The starting design is an antibody Fv modelled against a helical face of a DUF4936 domain-containing protein from Burkholderiales. Its heavy chain (HC) and light chain (LC) both reach the target, and numbering runs sequentially along each chain.

Target: MQMSQQWFIYYRIRAEDQAEVIQAVRAFQSALCERWPGLMAQVLRRADRQSELLTLMETYEFEPDRVADDPAWSAGGLPRDIEHAALTLAPWLQSARHTEEFVPCV

Starting design: VH: EVQLQQSGPELVKPGASVKISCKASGYTSTLFLINWVKQSHGKSLEWIGNILYANGKTSYNQKFKGKATLTVDKSSTTAYMELRSLTSEDSAVYYCTRSDLIFEERDYWGQGTTLTVSS VL: DIVMTQSHKFMSTSVGDRVSITCKASQDIGNYVAWYQQKPGQSPKLLIYSASSRRTGVPDRFTGSGSGTDFTFTISSVQAEDLAVYYCQQNEKTKITFGGGTKLEIK

Folding the sequences together gives this model.
Amino acid sequence: MQMSQQWFIYYRIRAEDQAEVIQAVRAFQSALCERWPGLMAQVLRRADRQSELLTLMETYEFEPDRVADDPAWSAGGLPRDIEHAALTLAPWLQSARHTEEFVPCV
Amino acid sequence: EVQLQQSGPELVKPGASVKISCKASGYTSTLFLINWVKQSHGKSLEWIGNILYANGKTSYNQKFKGKATLTVDKSSTTAYMELRSLTSEDSAVYYCTRSDLIFEERDYWGQGTTLTVSS
Amino acid sequence: DIVMTQSHKFMSTSVGDRVSITCKASQDIGNYVAWYQQKPGQSPKLLIYSASSRRTGVPDRFTGSGSGTDFTFTISSVQAEDLAVYYCQQNEKTKITFGGGTKLEIK
Repeated sequence: MQMSQQWFIYYRIRAEDQAEVIQAVRAFQSALCERWPGLMAQVLRRADRQSELLTLMETYEFEPDRVADDPAWSAGGLPRDIEHAALTLAPWLQSARHTEEFVPCV
Repeated sequence: EVQLQQSGPELVKPGASVKISCKASGYTSTLFLINWVKQSHGKSLEWIGNILYANGKTSYNQKFKGKATLTVDKSSTTAYMELRSLTSEDSAVYYCTRSDLIFEERDYWGQGTTLTVSS
Repeated sequence: DIVMTQSHKFMSTSVGDRVSITCKASQDIGNYVAWYQQKPGQSPKLLIYSASSRRTGVPDRFTGSGSGTDFTFTISSVQAEDLAVYYCQQNEKTKITFGGGTKLEIK
């Protein structure tokens, strides 16, 4: 029985900083994918009307046929690494980072 | 293999400025911080500030605001620290060090740059 | 700022002894502690990261433990070459801070 946990992290930034923030997020997502084989990561923007603030969402999940059974993973390894890498975003954040964890329905 | 090569020793007069370099080699990732650390003779390690290589964003120890200015040159993979208005209290060994927020074991230190401020 | 306190500036020991150096953080920093060794005339060298993880190539006699605010670095059987100053360092923030250092003296 395969289970795939998913993480969704969202927060707000100034629209004028969008390019720089996305570049920073993609850079640490690339490094996280190197650290955690099989990790798939994306950064998305909420489809919005024009605003000075944008909502970004980072998504993380493992490939469908991959099981994350590393003890470091179970002890909160990936969530720890995500939040530590995201310290680079602090100058751009206009809200807290909000983390939601989901598992597939049975 | 990552190496941090710092510029050589400096002997300068009070009131002058100095610019110390830290060239990274053997590494192509841009997701890291270059930290600068002061160690006066016989004393502990004191953090001066850091710079995020990817975007040039800096953070400073309040004690060193106005004293130190950190920059990077991406084309040469070189970080710089400028110290201004030098006094004898600025005489120390200065290290650059690289920290990686994801791969914490990837920790590298330059060889140190000795600064002597003497009239 | 997060203050890292090493309560002893000096510790005397003999070859073969077990030595523990403690470090206290001014706030909860999880496991974001590193331990460095600095021998005379050298740059600091990372031994332990993430409170308890040994860097590749570091001998087994060096261990780290703790989480939250209280951290311990242990040398299980001190060797003559372990004469050095040992620093704890927090990296929970990008503004890193060091402990004051503990000089290990071999008698």

In CDR-H3, HC Ile102 lies against target Phe28, Ala31, Leu32, Arg35 and Ala85, a largely nonpolar patch. CDR-H2 covers target Thr88, Pro91 and Trp92, while the LC meets Arg80, His84 and Leu87. All structures and binding effects here are computed, and only experiments could confirm them. Each round mutates the baseline, the best design so far.

Round 1 combines HC Leu52Ser/Phe103Trp/Glu104Asp with LC Glu92Gly. On the HC, Leu52 touches target Thr88, Phe103 rests on target Ala31, Glu34 and Arg35, and Glu104 forms a salt bridge with target Arg80. LC Glu92 grazes target His84 and Leu87. The predicted effect is strongly negative. No reliable pose emerges, so the cause is uncertain, though serine offers less nonpolar surface and aspartate has less reach.

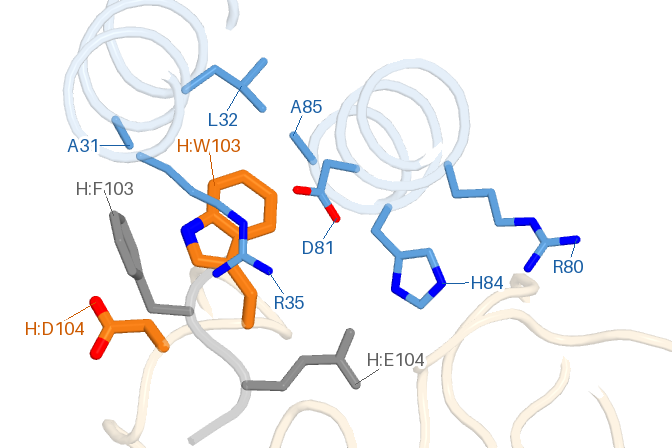
HC Phe103Trp/Glu104Asp near target Arg35 and Arg80, with old side chains gray, new ones orange and target residues blue. In every panel, a dashed line is a polar contact in that particular model; the description keeps to bonds found in a majority of the models.

Round 2 pairs HC Glu104Pro with LC Ser53Tyr, replacing the partner of target Arg80 and a serine with no lasting contact. The pair is predicted to strengthen binding and becomes the baseline. HC Pro104 only brushes target Arg35, and LC Tyr53 target Ala72, but the pose shifts. CDR-H2 gains packing on target Leu87 and Thr88 and a hydrogen bond from HC Asn55 to the Leu87 backbone, while some contacts with target Phe28, His84 and Trp92 disappear. Proline restricts the backbone and may help reseat the loop, although neither mutation is tested alone.

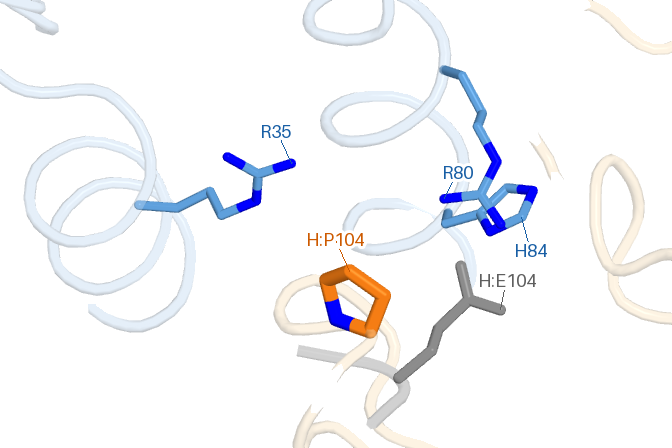
HC Glu104Pro with target Arg35, Arg80 and His84.

Round 3 makes HC Leu52Ile and LC Asn31Arg. The leucine lies against target Leu87 and Thr88, and the asparagine now has no regular partner. The predicted effect is positive, and both mutations are carried forward. HC Ile52 touches just Leu87 and LC Arg31 remains unengaged, so the contacts do not explain the gain.

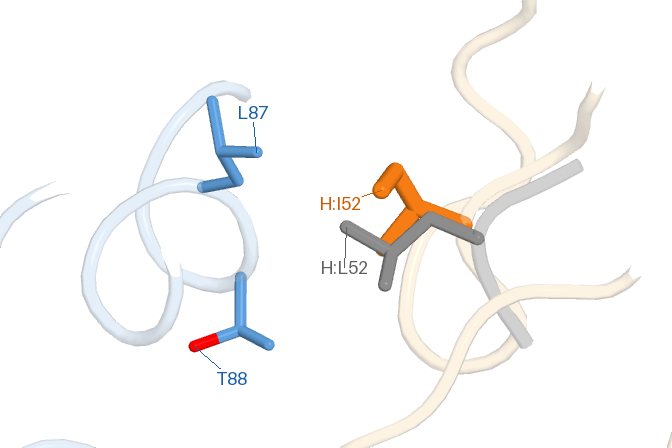
HC Leu52Ile beside target Leu87 and Thr88.

Round 4 introduces HC Leu31Pro/Leu101Phe and LC Glu92Gln/Lys93Arg. In the baseline, the two leucines touch target Phe28 and His84, respectively. The LC Glu92 backbone hydrogen-bonds to target Arg80 and His84, and LC Lys93 pairs with target Glu83. This set is predicted to be very harmful. Both new HC residues keep their partners, but the Glu83 salt bridge and the hydrogen bond to His84 vanish. Those losses may contribute, as may strain from proline in CDR-H1.

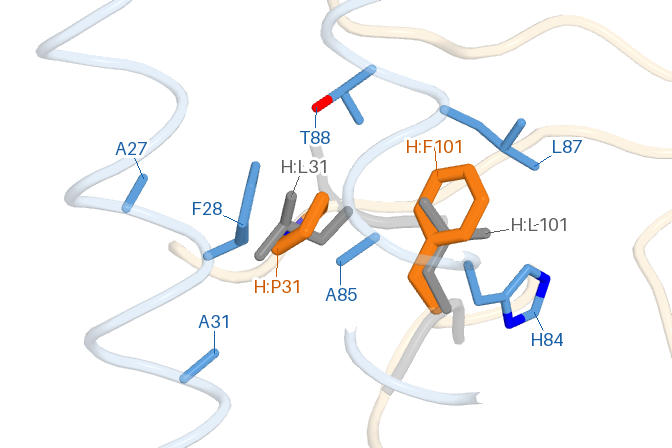
HC Leu31Pro/Leu101Phe near target Phe28 and His84.

Round 5 tries HC Leu31Val and LC Tyr53Lys, where leucine contacts target Phe28 and tyrosine hydrogen-bonds to target Asp70. Binding is predicted to weaken. Valine still reaches Phe28 and adds target Ala85, whereas lysine gives up the hydrogen bond and sits near target Arg35. Repulsion between these positive charges is a plausible cost.

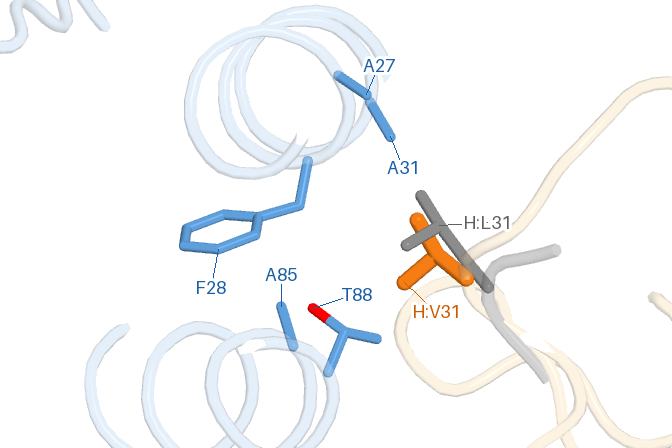
HC Leu31Val facing target Phe28 and Ala85.

Round 6 brings HC Leu31Arg/Lys57Gln/Leu101Gly together with LC Arg31His. The leucines cover target Phe28 and His84, the lysine skims target Ala90, and the LC arginine has no fixed partner. A large negative effect is predicted. The antibody adopts a different pose, with HC Arg31 on target Trp92 and LC His31 hydrogen-bonded to target Asp81. Trading two leucines for a charge and a glycine probably removes support for the earlier arrangement.

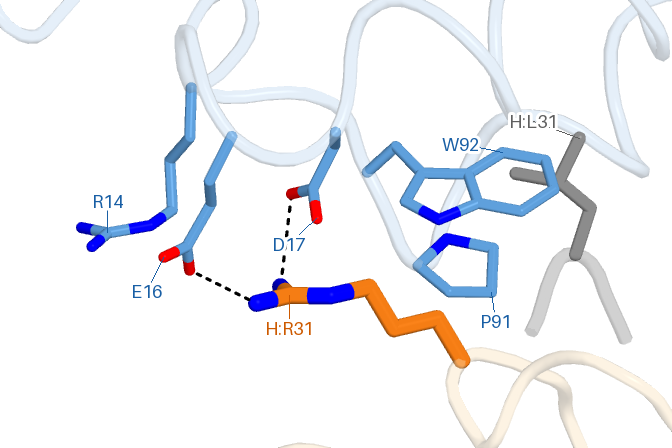
HC Leu31Arg near target Pro91 and Trp92, with the old binder overlaid on the new pose.

Round 7 tests HC Lys57Glu and LC Glu92Asp. The lysine lightly contacts target Ala90, and the glutamate's backbone bonds to target Arg80 and His84. The pair is predicted to be harmless but no real improvement, so the baseline stays. HC Glu57 settles against target Pro91 while LC Asp92 keeps only glancing contacts, and these changes may cancel.

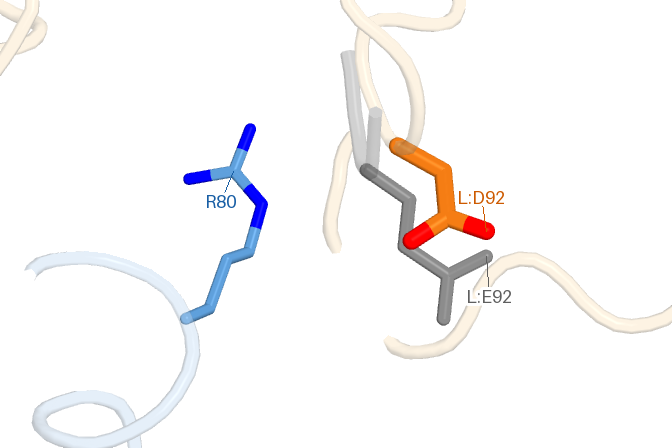
LC Glu92Asp beside target Arg80.

Round 8 makes HC Leu101Val, at a residue resting on target His84, and LC Arg31Tyr, at one without a stable contact. Together they are predicted to weaken binding greatly. Valine touches target Thr88 and bonds to His84 through its backbone, while tyrosine reaches target Ala72 and Asp81. However, HC Ala54 leaves Thr88, and hydrogen bonds from HC Asn55 to target Leu87 and LC Glu92 to target Arg80 are lost. Damage elsewhere apparently outweighs the local gains.

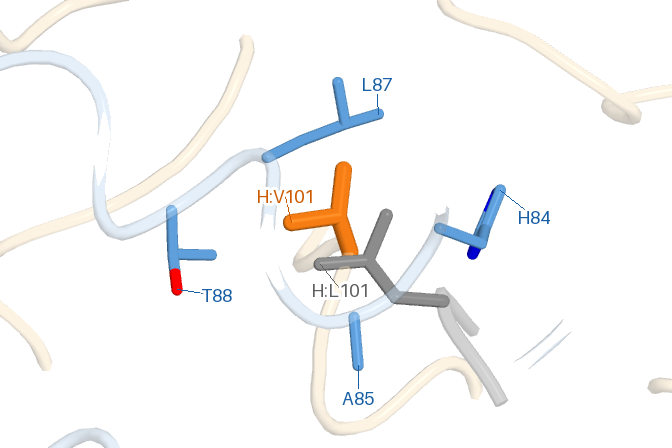
HC Leu101Val with target His84 and Thr88.

Round 9 applies HC Ile52Asn and LC Tyr32Asp to residues lying against target Leu87 and Arg80, respectively. The predicted effect is sharply negative, and the complex cannot be placed with confidence. Although aspartate could attract arginine, both mutations remove packing surface, which may matter more.

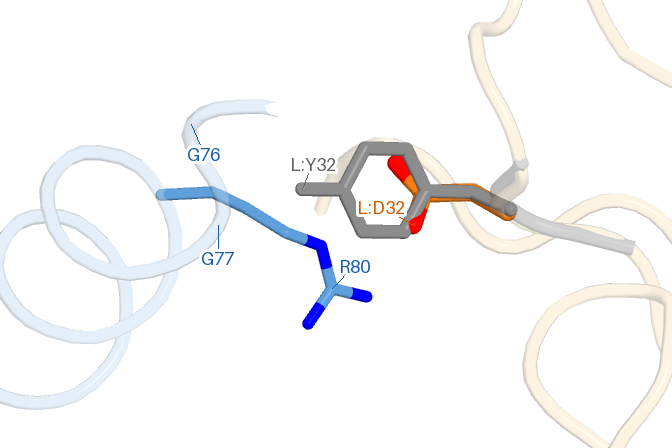
LC Tyr32Asp near target Gly77 and Arg80, with the variant overlaid on the earlier pose.

Round 10 combines HC Ile52Leu with LC Tyr53Trp/Glu92Asp/Lys93Gln. The isoleucine touches target Leu87, and the LC residues supply polar links to target Asp70, Arg80, His84 and Glu83. This combination is predicted to be harmful. HC Leu52 adds target Thr88 and LC Trp53 meets target Pro71, but of those polar links only the one to Arg80 survives. The added packing seems a poor exchange.

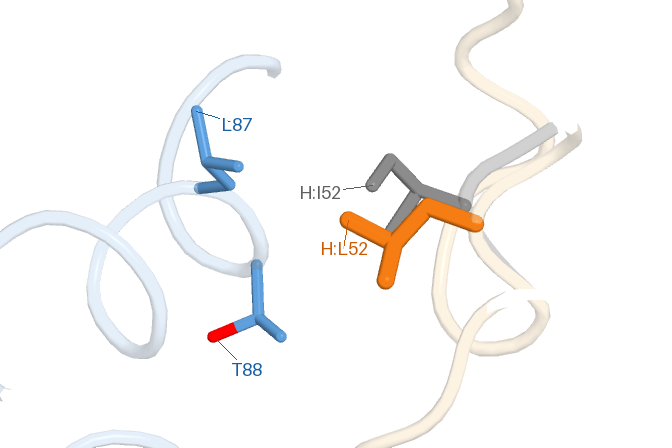
HC Ile52Leu beside target Leu87 and Thr88.

Round 11 tries HC Ile102Trp and LC Asn91Val. The isoleucine sits among target Ala31, Leu32, Arg35 and Ala85, and the asparagine's backbone bonds to target Arg80. Binding is predicted to weaken substantially. Tryptophan finds target Ala27, Phe28 and Ala85, but the pose shifts, and HC Leu31, Ile52 and Ala54 lose their packing. The large ring probably fits only by displacing its neighbours.

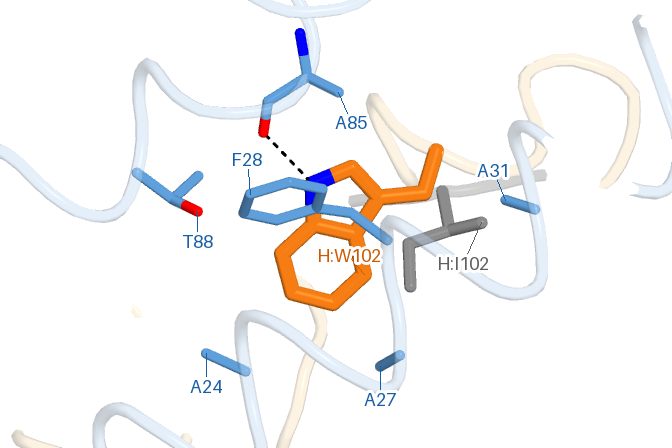
HC Ile102Trp near target Ala27, Phe28 and Ala85, with the old binder overlaid on the new pose.

Round 12 introduces HC Lys57Glu/Ser99Asp and LC Asn91Gly/Glu92Asp. The lysine skims target Ala90 and the serine has no consistent contact. Both LC residues bond through their backbones to target Arg80, and Glu92 also to target His84. The set is predicted to be helpful and becomes the baseline. HC Glu57 meets target Pro91, LC Gly91 retains its bond, and LC Asp92 loosens. Packing grows from HC Ile52 and LC Lys93 and Thr94, although HC Ala54 leaves target Thr88 and HC Arg106 loses its salt bridge to target Glu34. Since the round 7 pair was neutral, the benefit likely depends on HC Asp99, LC Gly91 or both, perhaps through loop shape, as Asp99 does not engage the target.

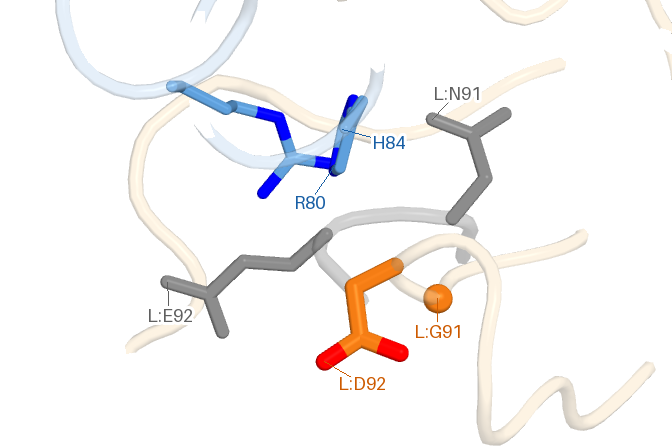
LC Asn91Gly/Glu92Asp near target Arg80 and His84, with the old binder overlaid on the new pose.

Round 13 makes LC Tyr32Gln/Gly91Phe. Both old residues engage target Arg80, tyrosine by packing and glycine through its backbone. The predicted effect is negative. Glutamine still lies against Arg80, but phenylalanine loses the hydrogen bond and merely brushes target His84. Its bulk may push the backbone out of position.

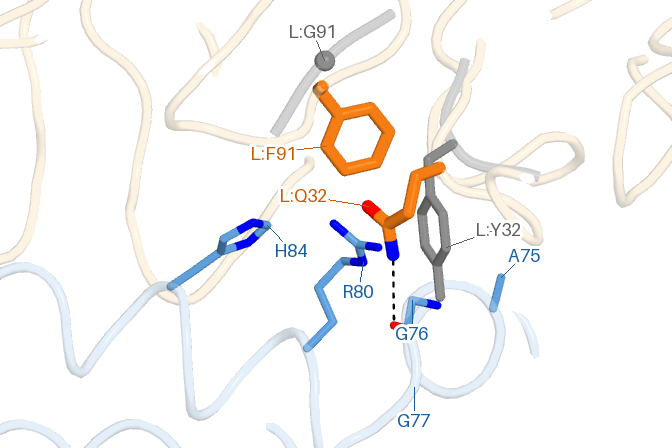
LC Tyr32Gln/Gly91Phe with target Arg80 and His84.

Round 14 pairs HC Leu31Lys with LC Thr94Leu, at residues touching target Phe28 and Leu87, respectively. The pair is predicted to be highly harmful and yields no dependable pose. A charge beside Phe28 may be unfavorable, as round 6 also suggests, but the LC mutation could contribute.

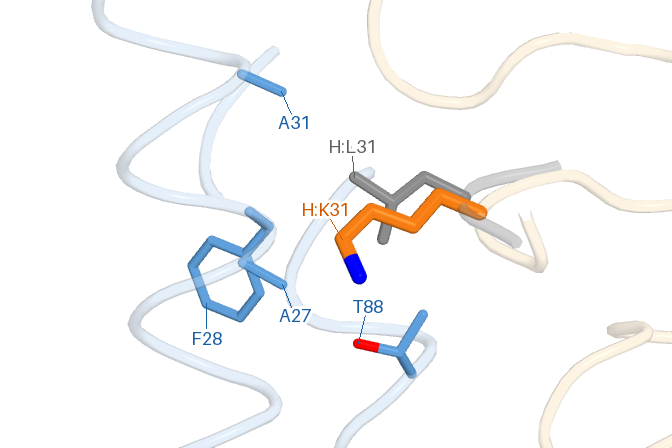
HC Leu31Lys near target Phe28, with the variant overlaid on the earlier pose.

Round 15 combines HC Leu31Ile/Ile102Trp with LC Asp92Tyr/Thr94Phe. The HC residues cover target Phe28 and the patch around Leu32. LC Asp92 grazes target Arg80 and His84, and LC Thr94 touches target Leu87. These mutations are predicted to weaken binding severely, leaving no trustworthy pose. Crowding by three new aromatic side chains is a reasonable guess.

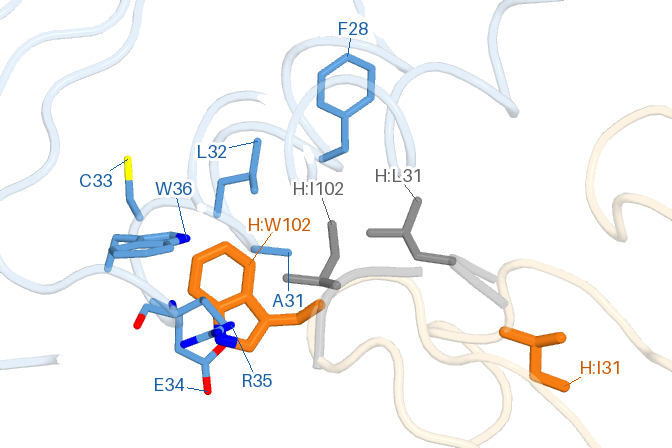
HC Leu31Ile/Ile102Trp near target Phe28, Leu32 and Arg35, with the variant overlaid on the earlier pose.

The best design comes from round 12. It carries HC Leu52Ile/Lys57Glu/Ser99Asp/Glu104Pro and LC Asn31Arg/Ser53Tyr/Asn91Gly/Glu92Asp, has a confidently modelled interface, and is predicted to bind far better than the start.

Final design: VH: EVQLQQSGPELVKPGASVKISCKASGYTSTLFLINWVKQSHGKSLEWIGNIIYANGETSYNQKFKGKATLTVDKSSTTAYMELRSLTSEDSAVYYCTRDDLIFPERDYWGQGTTLTVSS VL: DIVMTQSHKFMSTSVGDRVSITCKASQDIGRYVAWYQQKPGQSPKLLIYSASYRRTGVPDRFTGSGSGTDFTFTISSVQAEDLAVYYCQQGDKTKITFGGGTKLEIK

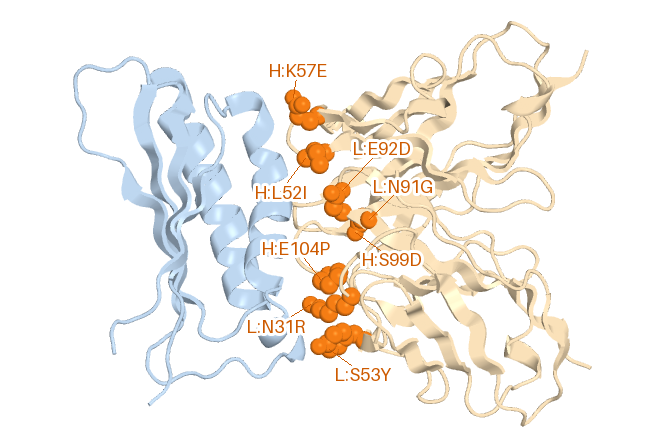
The final complex, with the target pale blue, the binder pale orange and side chains that differ from the start as orange spheres.

Against this target, the predictions favor medium-sized nonpolar side chains on the helices: HC Leu31 on target Phe28, HC Ile102 among target Ala31, Leu32 and Ala85, and HC Ile52 on target Leu87 and Thr88. Around them, HC Phe103 and Pro104 cover target Arg35, HC Glu57 meets target Pro91, and LC Lys93 and Thr94 meet target Leu87. The favored hydrogen bonds run from HC Asn55 to the target backbone, from LC Tyr53 to target Asp70, and from the backbone of a small residue at LC 91 to target Arg80, which LC Tyr32 also covers.

Because the mutations come in groups, single-position lessons remain inferences. Still, the predictions disfavor designs with tryptophan at HC 102, a positive charge at HC 31 or LC 53, a small polar residue at HC 52, extra bulk at LC 91 or 94, or a replacement for HC Leu101 or LC Tyr32.